Engineer: The target is a histidine kinase from Oscillospiraceae, possibly just one domain of it.

Target sequence: MDTAIKDGDFQTNGSGLPVRISGAQELLQRVMFRLTVKKGSFFYDQQLGSRLYTLKGSYGNREALSETAMQMVREALKPMAEVTPLGVRAGMTGPDQLSLTVSLLADRKQMELEVLI

Starting nanobody: QVQLQESGGGLVQAGGSLRLSCAASGNLFFILSTGWYRQAPGKEREFVAGILFDGKTFYADSVKGRFTISRDNAKNTVYLQMNSLKPEDTAVYYCAVEKLLSARIGSLKYYWGQGTQVTVSS

Folding the sequences together gives this model.
């Protein structure tokens, strides 16, 4: 994972300066836009984003939740030919916070991202 | 945090041109879009032009063909070239970015600049 994204904040290079954007980080940004933006809410493109926000409050069977989340991830990332979603693991990081670990293949490298709901 | 500083406004005769700049500083990761908006006295703020993370551009119908938005990533600056200006283009022009703050759903936020006055005289 090229950039750690956790707890509602992005990491910097330890100097307080923004980390420079590279090819891998540019890809990470595009993936995160499509997973975290609520589908339908982006003024310029109503199709950009995901339906993952609808899973808040759905804390039942983790396997069923993971399968539903995977469908939503595939939908959100469909326009990105350079990535292939591999799976989603669901967990709880707090009493009312759902954590989704999204595994994907990009440029023949496997990577994982965390999305919080 | 993102800070935005507009510049390049002023007084210009109808038919003239101006180039607005929006310089961004601070934490510039995960900027989804940068846009220009304007607000004339007594009116609501309105969309003028936008440029997305992938370079795609959008324009309000009232400015198509006259205004061009562009971006210089090395300078973290977005420009609005305004040609064939009309008195109805008179407004305070604001730069805004949409930035993803975190991996949390719903963390997309707008940041606004202070605005720059454009006055087009007849």
């Amino acid at each position: 994972m090229d950039t750690a994204i956790k707890d509602g904040d992005f990491q910097t290079n330890g100097s307080g300066l923004p980390v420079r954007i590279s090819g891998a980080q540019e890809l990470l940004q595009r993936v995160m836009f499509r997973l975290t933006v609520k589908k339908g809410s982006f003024f310029y493109d109503q199709q950009l984003g995901s339906r993952l926000y609808t899973l808040k409050g759905s804390y039942g069977n983790r396997e069923a939740l993971s399968e539903t989340a995977m469908q939503m991830v595939r939908e959100a990332l469909k326009p990105m030919a350079e990535v292939t979603p591999l799976g989603v693991r669901a967990g709880m990081t707090g009493p009312d916070q759902l954590s989704l670990t999204v595994s994907l293949l990009a440029d023949r490298k496997q990577m994982e991202l965390e999305v919080l709901i | 945090q993102v800070q935005l500083q507009e510049s390049g406004g002023g007084l210009v005769q109808a038919g003239g041109s101006l180039r607005l700049s929006c310089a961004a500083s601070g934490n510039l990761f995960f900027i989804l879009s940068t846009g220009w908006y304007r607000q004339a006295p007594g009116k609501e703020r309105e969309f003028v032009a936008g440029i997305l993370f992938d370079g795609k551009t959008f324009y309000a119908d009232s400015v198509k063909g006259r205004f061009t938005i562009s971006r210089d990533n090395a300078k973290n600056t977005v420009y609005l070239q305004m040609n064939s200006l009309k008195p109805e283009d008179t407004a305070v022009y604001y730069c805004a970015v949409e930035k993803l703050l975190s991996a949390r759903i719903g963390s997309l936020k707008y940041y606004w600049g202070q605005g720059t006055q454009v006055t087009v005289s007849s």

Analyst: All structures and binding effects discussed here are computed predictions, not experimental measurements.

Engineer: Numbering each chain sequentially, what do the nanobody replacements L32M in CDR1 and L52F in CDR2 do?

Analyst: They give a predicted loss. M32 keeps leucine's contacts with target F33 and F42 and adds V37, but F52 has no steady contact where leucine lay against target F42 and Y44. The ring may fit poorly there, though neither replacement is tested alone. The starting design remains the template, the best so far on which each new design is built.

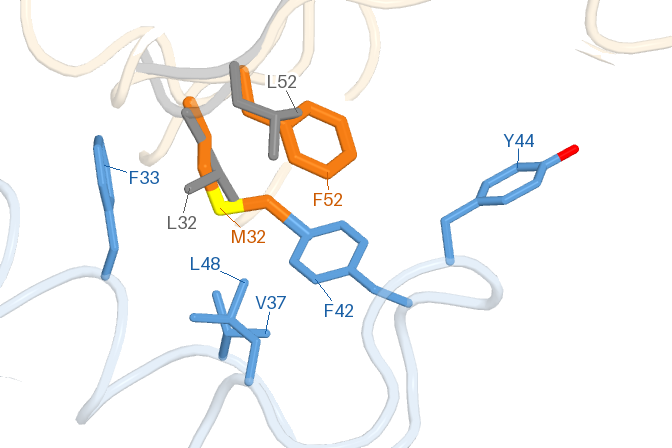
L32M and L52F near target F33, V37, F42 and Y44, with old side chains gray, new ones orange and target residues blue. These views use one predicted model apiece and draw its polar contacts as dashes; the text follows the consensus of the predictions, so the two can differ.

Engineer: What about F29I in CDR1 with I105Y in CDR3?

Analyst: That design is inferior by the score. Position 29 trades target V19 and I21 for T12. Y105 keeps the backbone hydrogen bond to target L116, loses V115, and adds hydrogen bonds to the backbone of target V37, K38 and S50. The extra bonds bring no net benefit, so the pair is dropped.

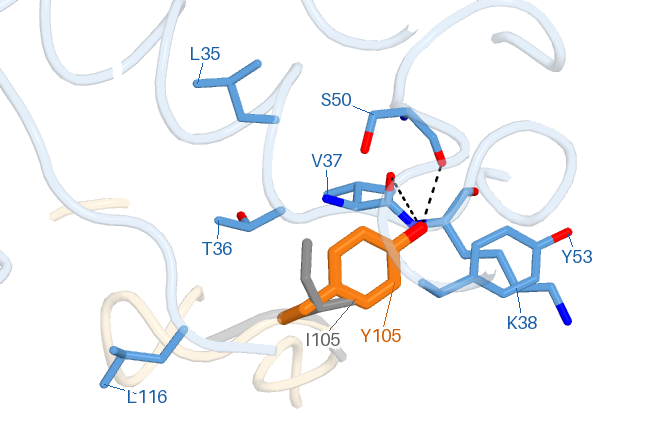
I105Y beside target V37, K38, S50, Y53 and L116.

Engineer: And I31N in CDR1 with L100S in CDR3?

Analyst: Predicted affinity falls sharply, and no reliable binding pose emerges. I31 only grazes the target, whereas L100 sits against target F10, M32, F33 and T36. A small polar serine would plausibly leave that largely hydrophobic patch uncovered, although I31N may contribute too.

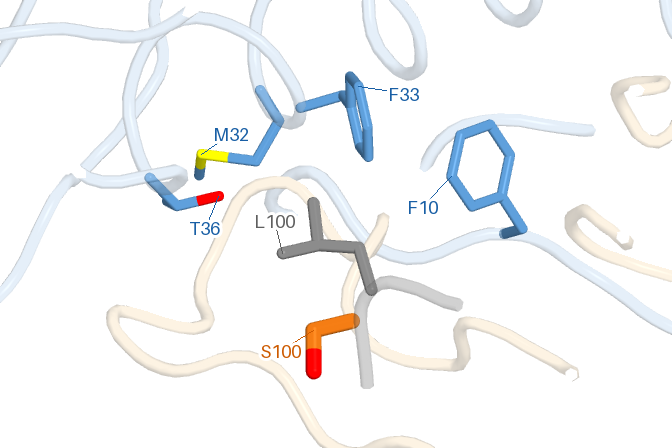
L100S with target F10, M32, F33 and T36.

Engineer: How does L32E fare with L108I in CDR3?

Analyst: It is predicted to be very harmful, again leaving the placement of the nanobody uncertain. In the template, L32 touches target F33 and F42, while L108 just brushes target V37. I suspect the cost of putting a charge between two phenylalanines, but the effects aren't separated.

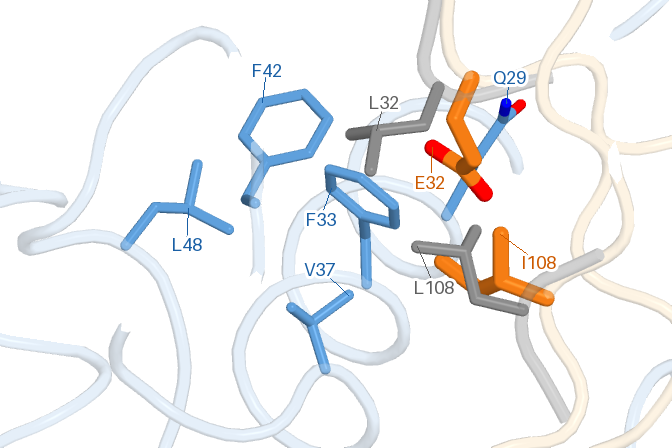
L32E and L108I near target F33, V37 and F42.

Engineer: What happens with F29I and F30L, both in CDR1?

Analyst: They are predicted to be harmless, with no gain, so the template stays. I29 makes only a faint contact with target Q29. L30 keeps the backbone hydrogen bond to Q29 and still touches target Q29 and F33, but gives up F10, L28 and M32. The contacts don't explain why losing so much packing costs so little.

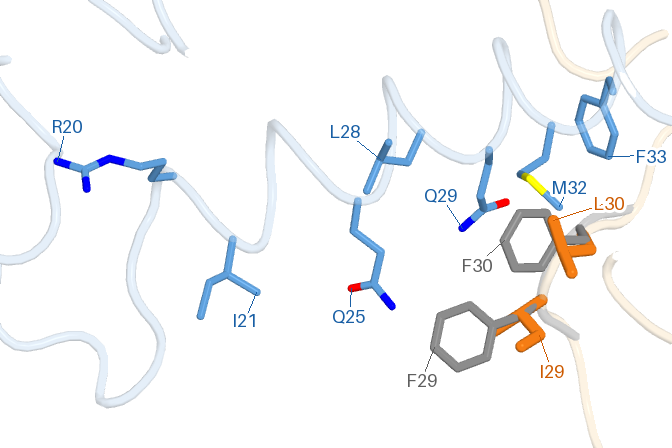
F30L and F29I by target I21, L28, Q29, M32 and F33.

Engineer: And F53W with F58M in CDR2?

Analyst: Predicted affinity holds about level. W53 covers target R30, F33 and L48 as phenylalanine does, and also reaches F42. M58 takes over the contact with target Y44. Both sites seem to accept another large nonpolar side chain, but neither replacement is kept.

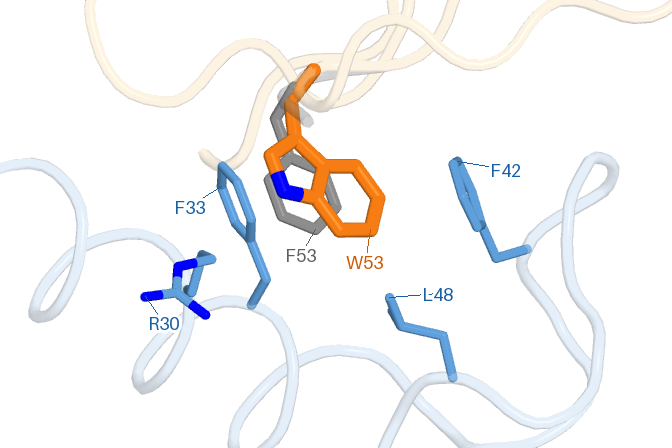
F53W among target R30, F33, F42 and L48.

Engineer: Suppose F58M comes with S33G in CDR1?

Analyst: That is predicted to diminish binding. M58 still meets target Y44, but glycine loses serine's contacts with target F42 and Y44. Since F58M is tolerated in the previous design, suspicion falls on glycine, which removes a side chain and may loosen the loop.

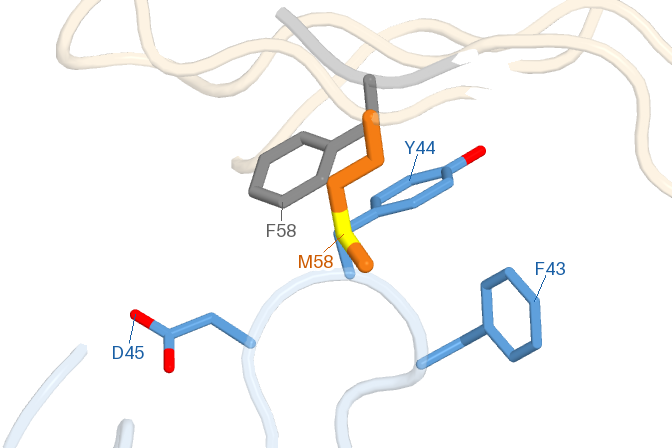
F58M next to target F43, Y44 and D45.

Engineer: What does I105V do alone?

Analyst: It brings a predicted gain and goes into the template. Valine keeps target T36, Y53 and I117 and the backbone hydrogen bond to L116, while letting go of K38 and V115. Its neighbor, nanobody G106, gains a backbone-to-backbone hydrogen bond with target T36. Removing one carbon may let CDR3 settle closer between the target's helix and strand.

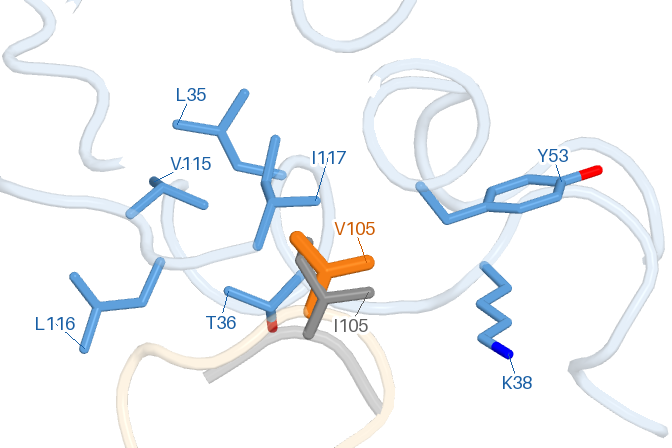
I105V with target T36, K38, Y53, L116 and I117.

Engineer: And L100D on that template?

Analyst: The predicted loss is large. Aspartate forms a hydrogen bond with target T36 but abandons leucine's packing on target M32 and F33. Nanobody F30 also picks up target I5, without rescuing the design. This single replacement suggests that the helix face needs nonpolar cover, in line with the design containing L100S.

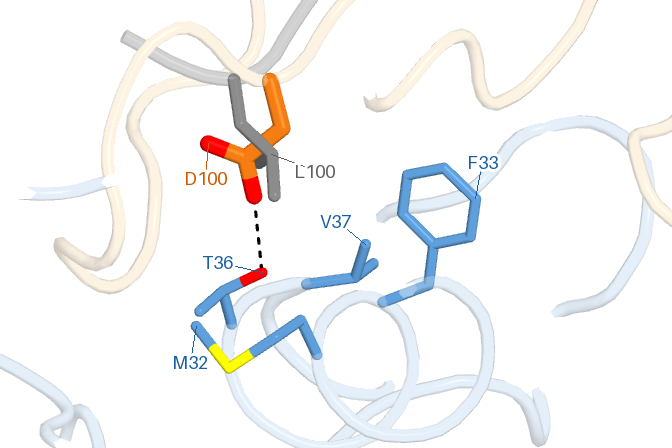
L100D facing target M32, F33 and T36.

Engineer: What about L32D together with V105H?

Analyst: The design is far inferior by the score and has no dependable pose, so the new contacts are unknown. Aspartate puts a charge where leucine meets target F33 and F42. Histidine puts a polar ring where valine fits against target T36, Y53 and I117. Either could be responsible.

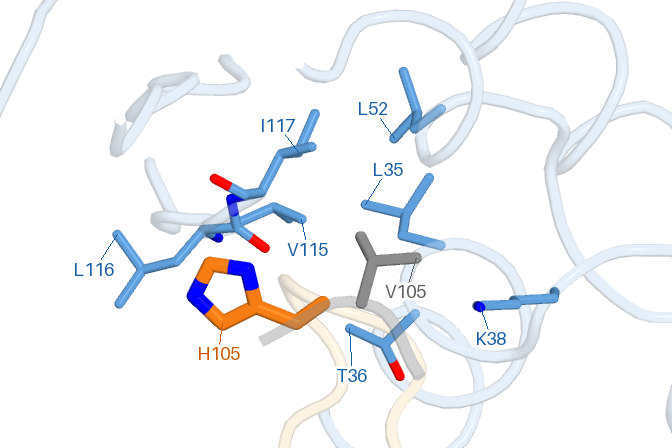
V105H laid onto the earlier design's pose, near target T36, K38, L116 and I117.

Engineer: How about S33A with L101V in CDR3?

Analyst: They are predicted to boost binding, and both join the template. A33 keeps the contacts with target F42 and Y44, and a methyl group may suit those rings better than a hydroxyl. V101 makes a backbone hydrogen bond to target S15, where leucine has no lasting contact. Elsewhere, nanobody F53 gains target E26 and Q29, nanobody F29 loses target P18, and nanobody R104 approaches the like charge of target K56. The credit belongs to the pair.

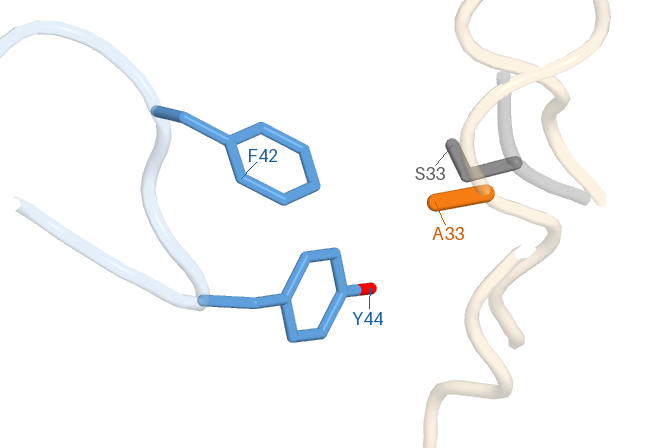
S33A beside target F42 and Y44.

Engineer: And F29Y with L52I?

Analyst: There is essentially no predicted change, and the template stands. Y29 touches target V19 and Q25, as F29 now does, and I52 preserves the contacts with target F42 and Y44. Nanobody F53 exchanges target E26 and Q29 for L48. Unlike phenylalanine, isoleucine at 52 stays engaged, perhaps because it matches leucine's size.

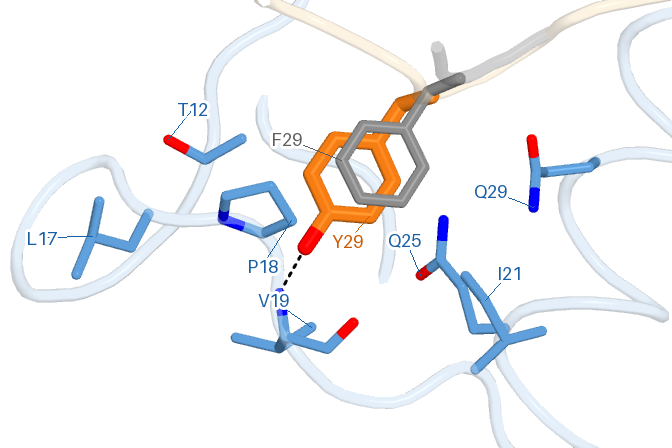
F29Y near target P18, V19 and Q25.

Engineer: What does V105H do by itself?

Analyst: It is predicted to diminish binding greatly. Histidine loses the packing on target T36 and Y53 and the backbone hydrogen bond to L116, and merely skims K38. The nanobody shifts, its L100 leaving target M32, and new contacts such as a hydrogen bond from framework Y37 to target Y44 don't compensate. The site appears to prefer a compact aliphatic side chain.

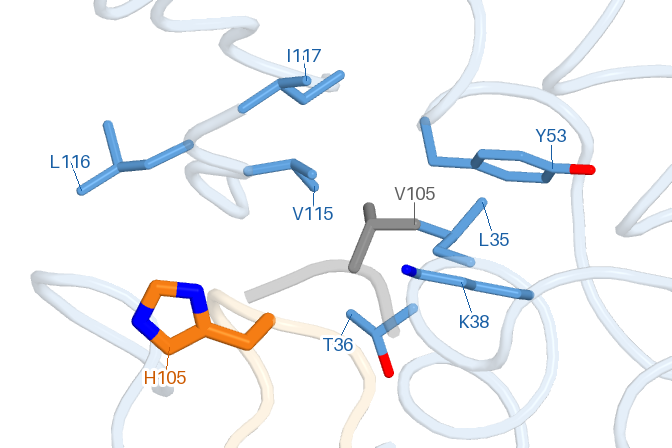
V105H with target T36, K38, Y53 and L116.

Engineer: What comes of F58E with E98R in CDR3?

Analyst: Predicted affinity falls steeply. E58 still lies against target Y44, but brings a charge in place of an aromatic ring. R98 hardly reaches target F42, which glutamate rests against, and nanobody F53 loses target E26 and Q29. Both replacements alter the charge beside the same aromatic loop, so I can't single one out.

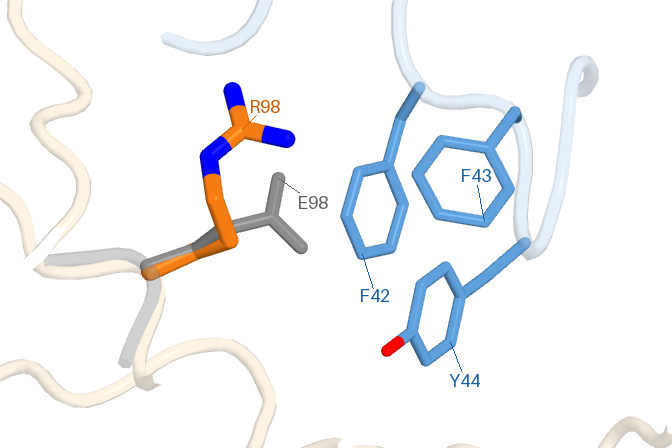
E98R near target F42, F43 and Y44.

Engineer: And R104V with V105W, both in CDR3?

Analyst: Together they are predicted to be very harmful. V104 keeps the contact with target L116 and removes the like charge near K56, but forfeits arginine's hydrogen bond to Q97. W105 retains target Y53 and the backbone bond to L116, yet loses T36, and the pose moves. Crowding at 105 would fit the tyrosine and histidine designs, though losing arginine may matter too.

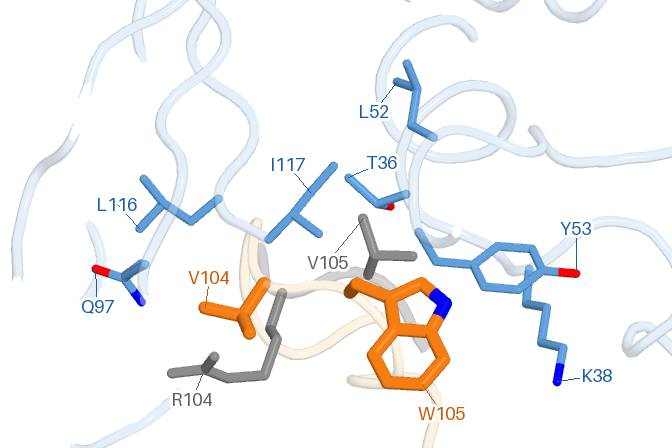
V105W and R104V by target T36, Y53, Q97 and L116.

Engineer: What about F58Y with L108F?

Analyst: This design is superior by the score and becomes the template. Y58 touches target F42 as well as Y44. F108 lies against target F33, T36 and V37, where leucine only brushes V37 and F42, so the ring may fill spare room. Nanobody L32 moves from target F42 to V37, and nanobody L100 gains target T36, while nanobody A33 loses both its contacts. Either replacement, or both, could supply the predicted gain.

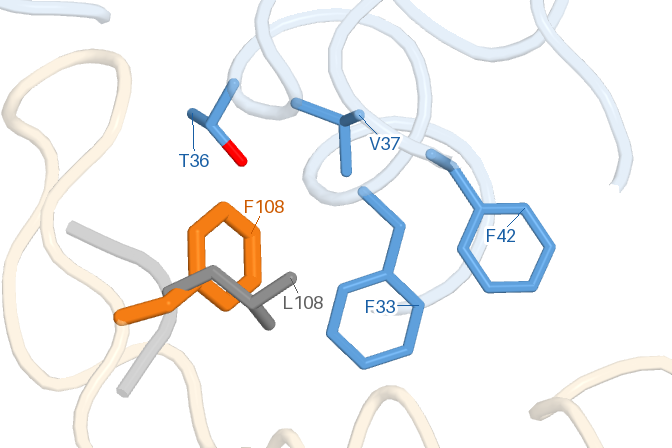
L108F alongside target F33, T36, V37 and F42.

Engineer: And F30I?

Analyst: It gives a large predicted loss. In this template, F30 spans target L17, P18, Q29, M32 and F33, with a backbone hydrogen bond to Q29. Isoleucine touches only target F10 and F33 and loses that bond. Nanobody F29, Y58 and L100 each shed a contact too. Leucine keeps the bond and is tolerated earlier, so isoleucine's branching near the backbone may be the problem, although the templates differ.

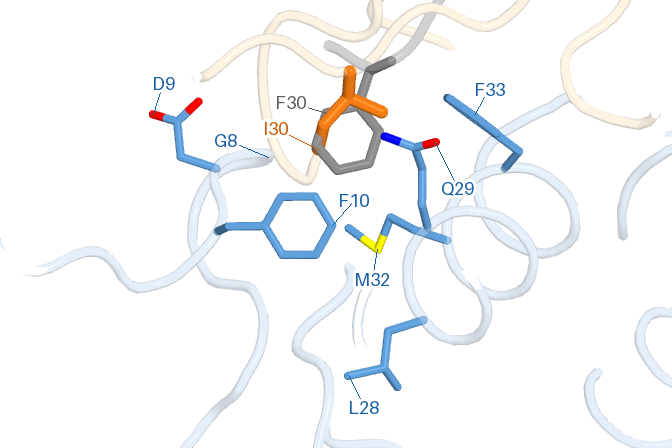
F30I near target F10, Q29, M32 and F33.

Engineer: Which design is best overall?

Analyst: The one carrying S33A, F58Y, L101V, I105V and L108F. It is far superior to the start by the score, and its interface is predicted with confidence.

Final nanobody: QVQLQESGGGLVQAGGSLRLSCAASGNLFFILATGWYRQAPGKEREFVAGILFDGKTYYADSVKGRFTISRDNAKNTVYLQMNSLKPEDTAVYYCAVEKLVSARVGSFKYYWGQGTQVTVSS

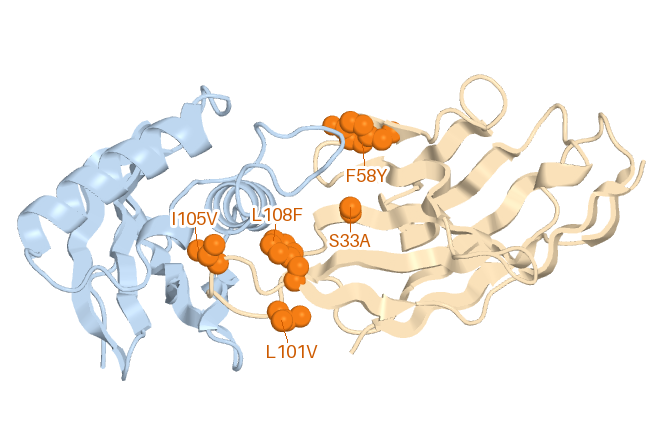
The final complex, with the target pale blue, the nanobody pale orange and side chains that differ from the start as orange spheres.

Engineer: What does this target want from a binder?

Analyst: The predictions favor hydrophobic cover over the target helix bearing Q29, M32, F33 and T36, supplied by nanobody F30, L32, F53, L100 and F108. For the target's F42 and Y44 loop, they favor leucine or isoleucine at nanobody position 52 and an aromatic or methionine at 58, with tyrosine in the best design. Alanine is the favored choice at 33, though it is only tested in a pair, and position 29 seems permissive.

In CDR3, they favor a compact valine at 105 and a set of backbone hydrogen bonds: nanobody A103 and V105 to target L116, G106 to target T36, and V101 to target S15.

The clearest things to avoid are aspartate at 100, histidine at 105 and isoleucine at 30, each predicted to be very harmful alone. Paired replacements also argue against acidic residues at 32 or 58, glycine at 33, phenylalanine at 52, arginine at 98 and larger rings at 105. An added hydrogen bond does not appear to repay the loss of a good nonpolar fit.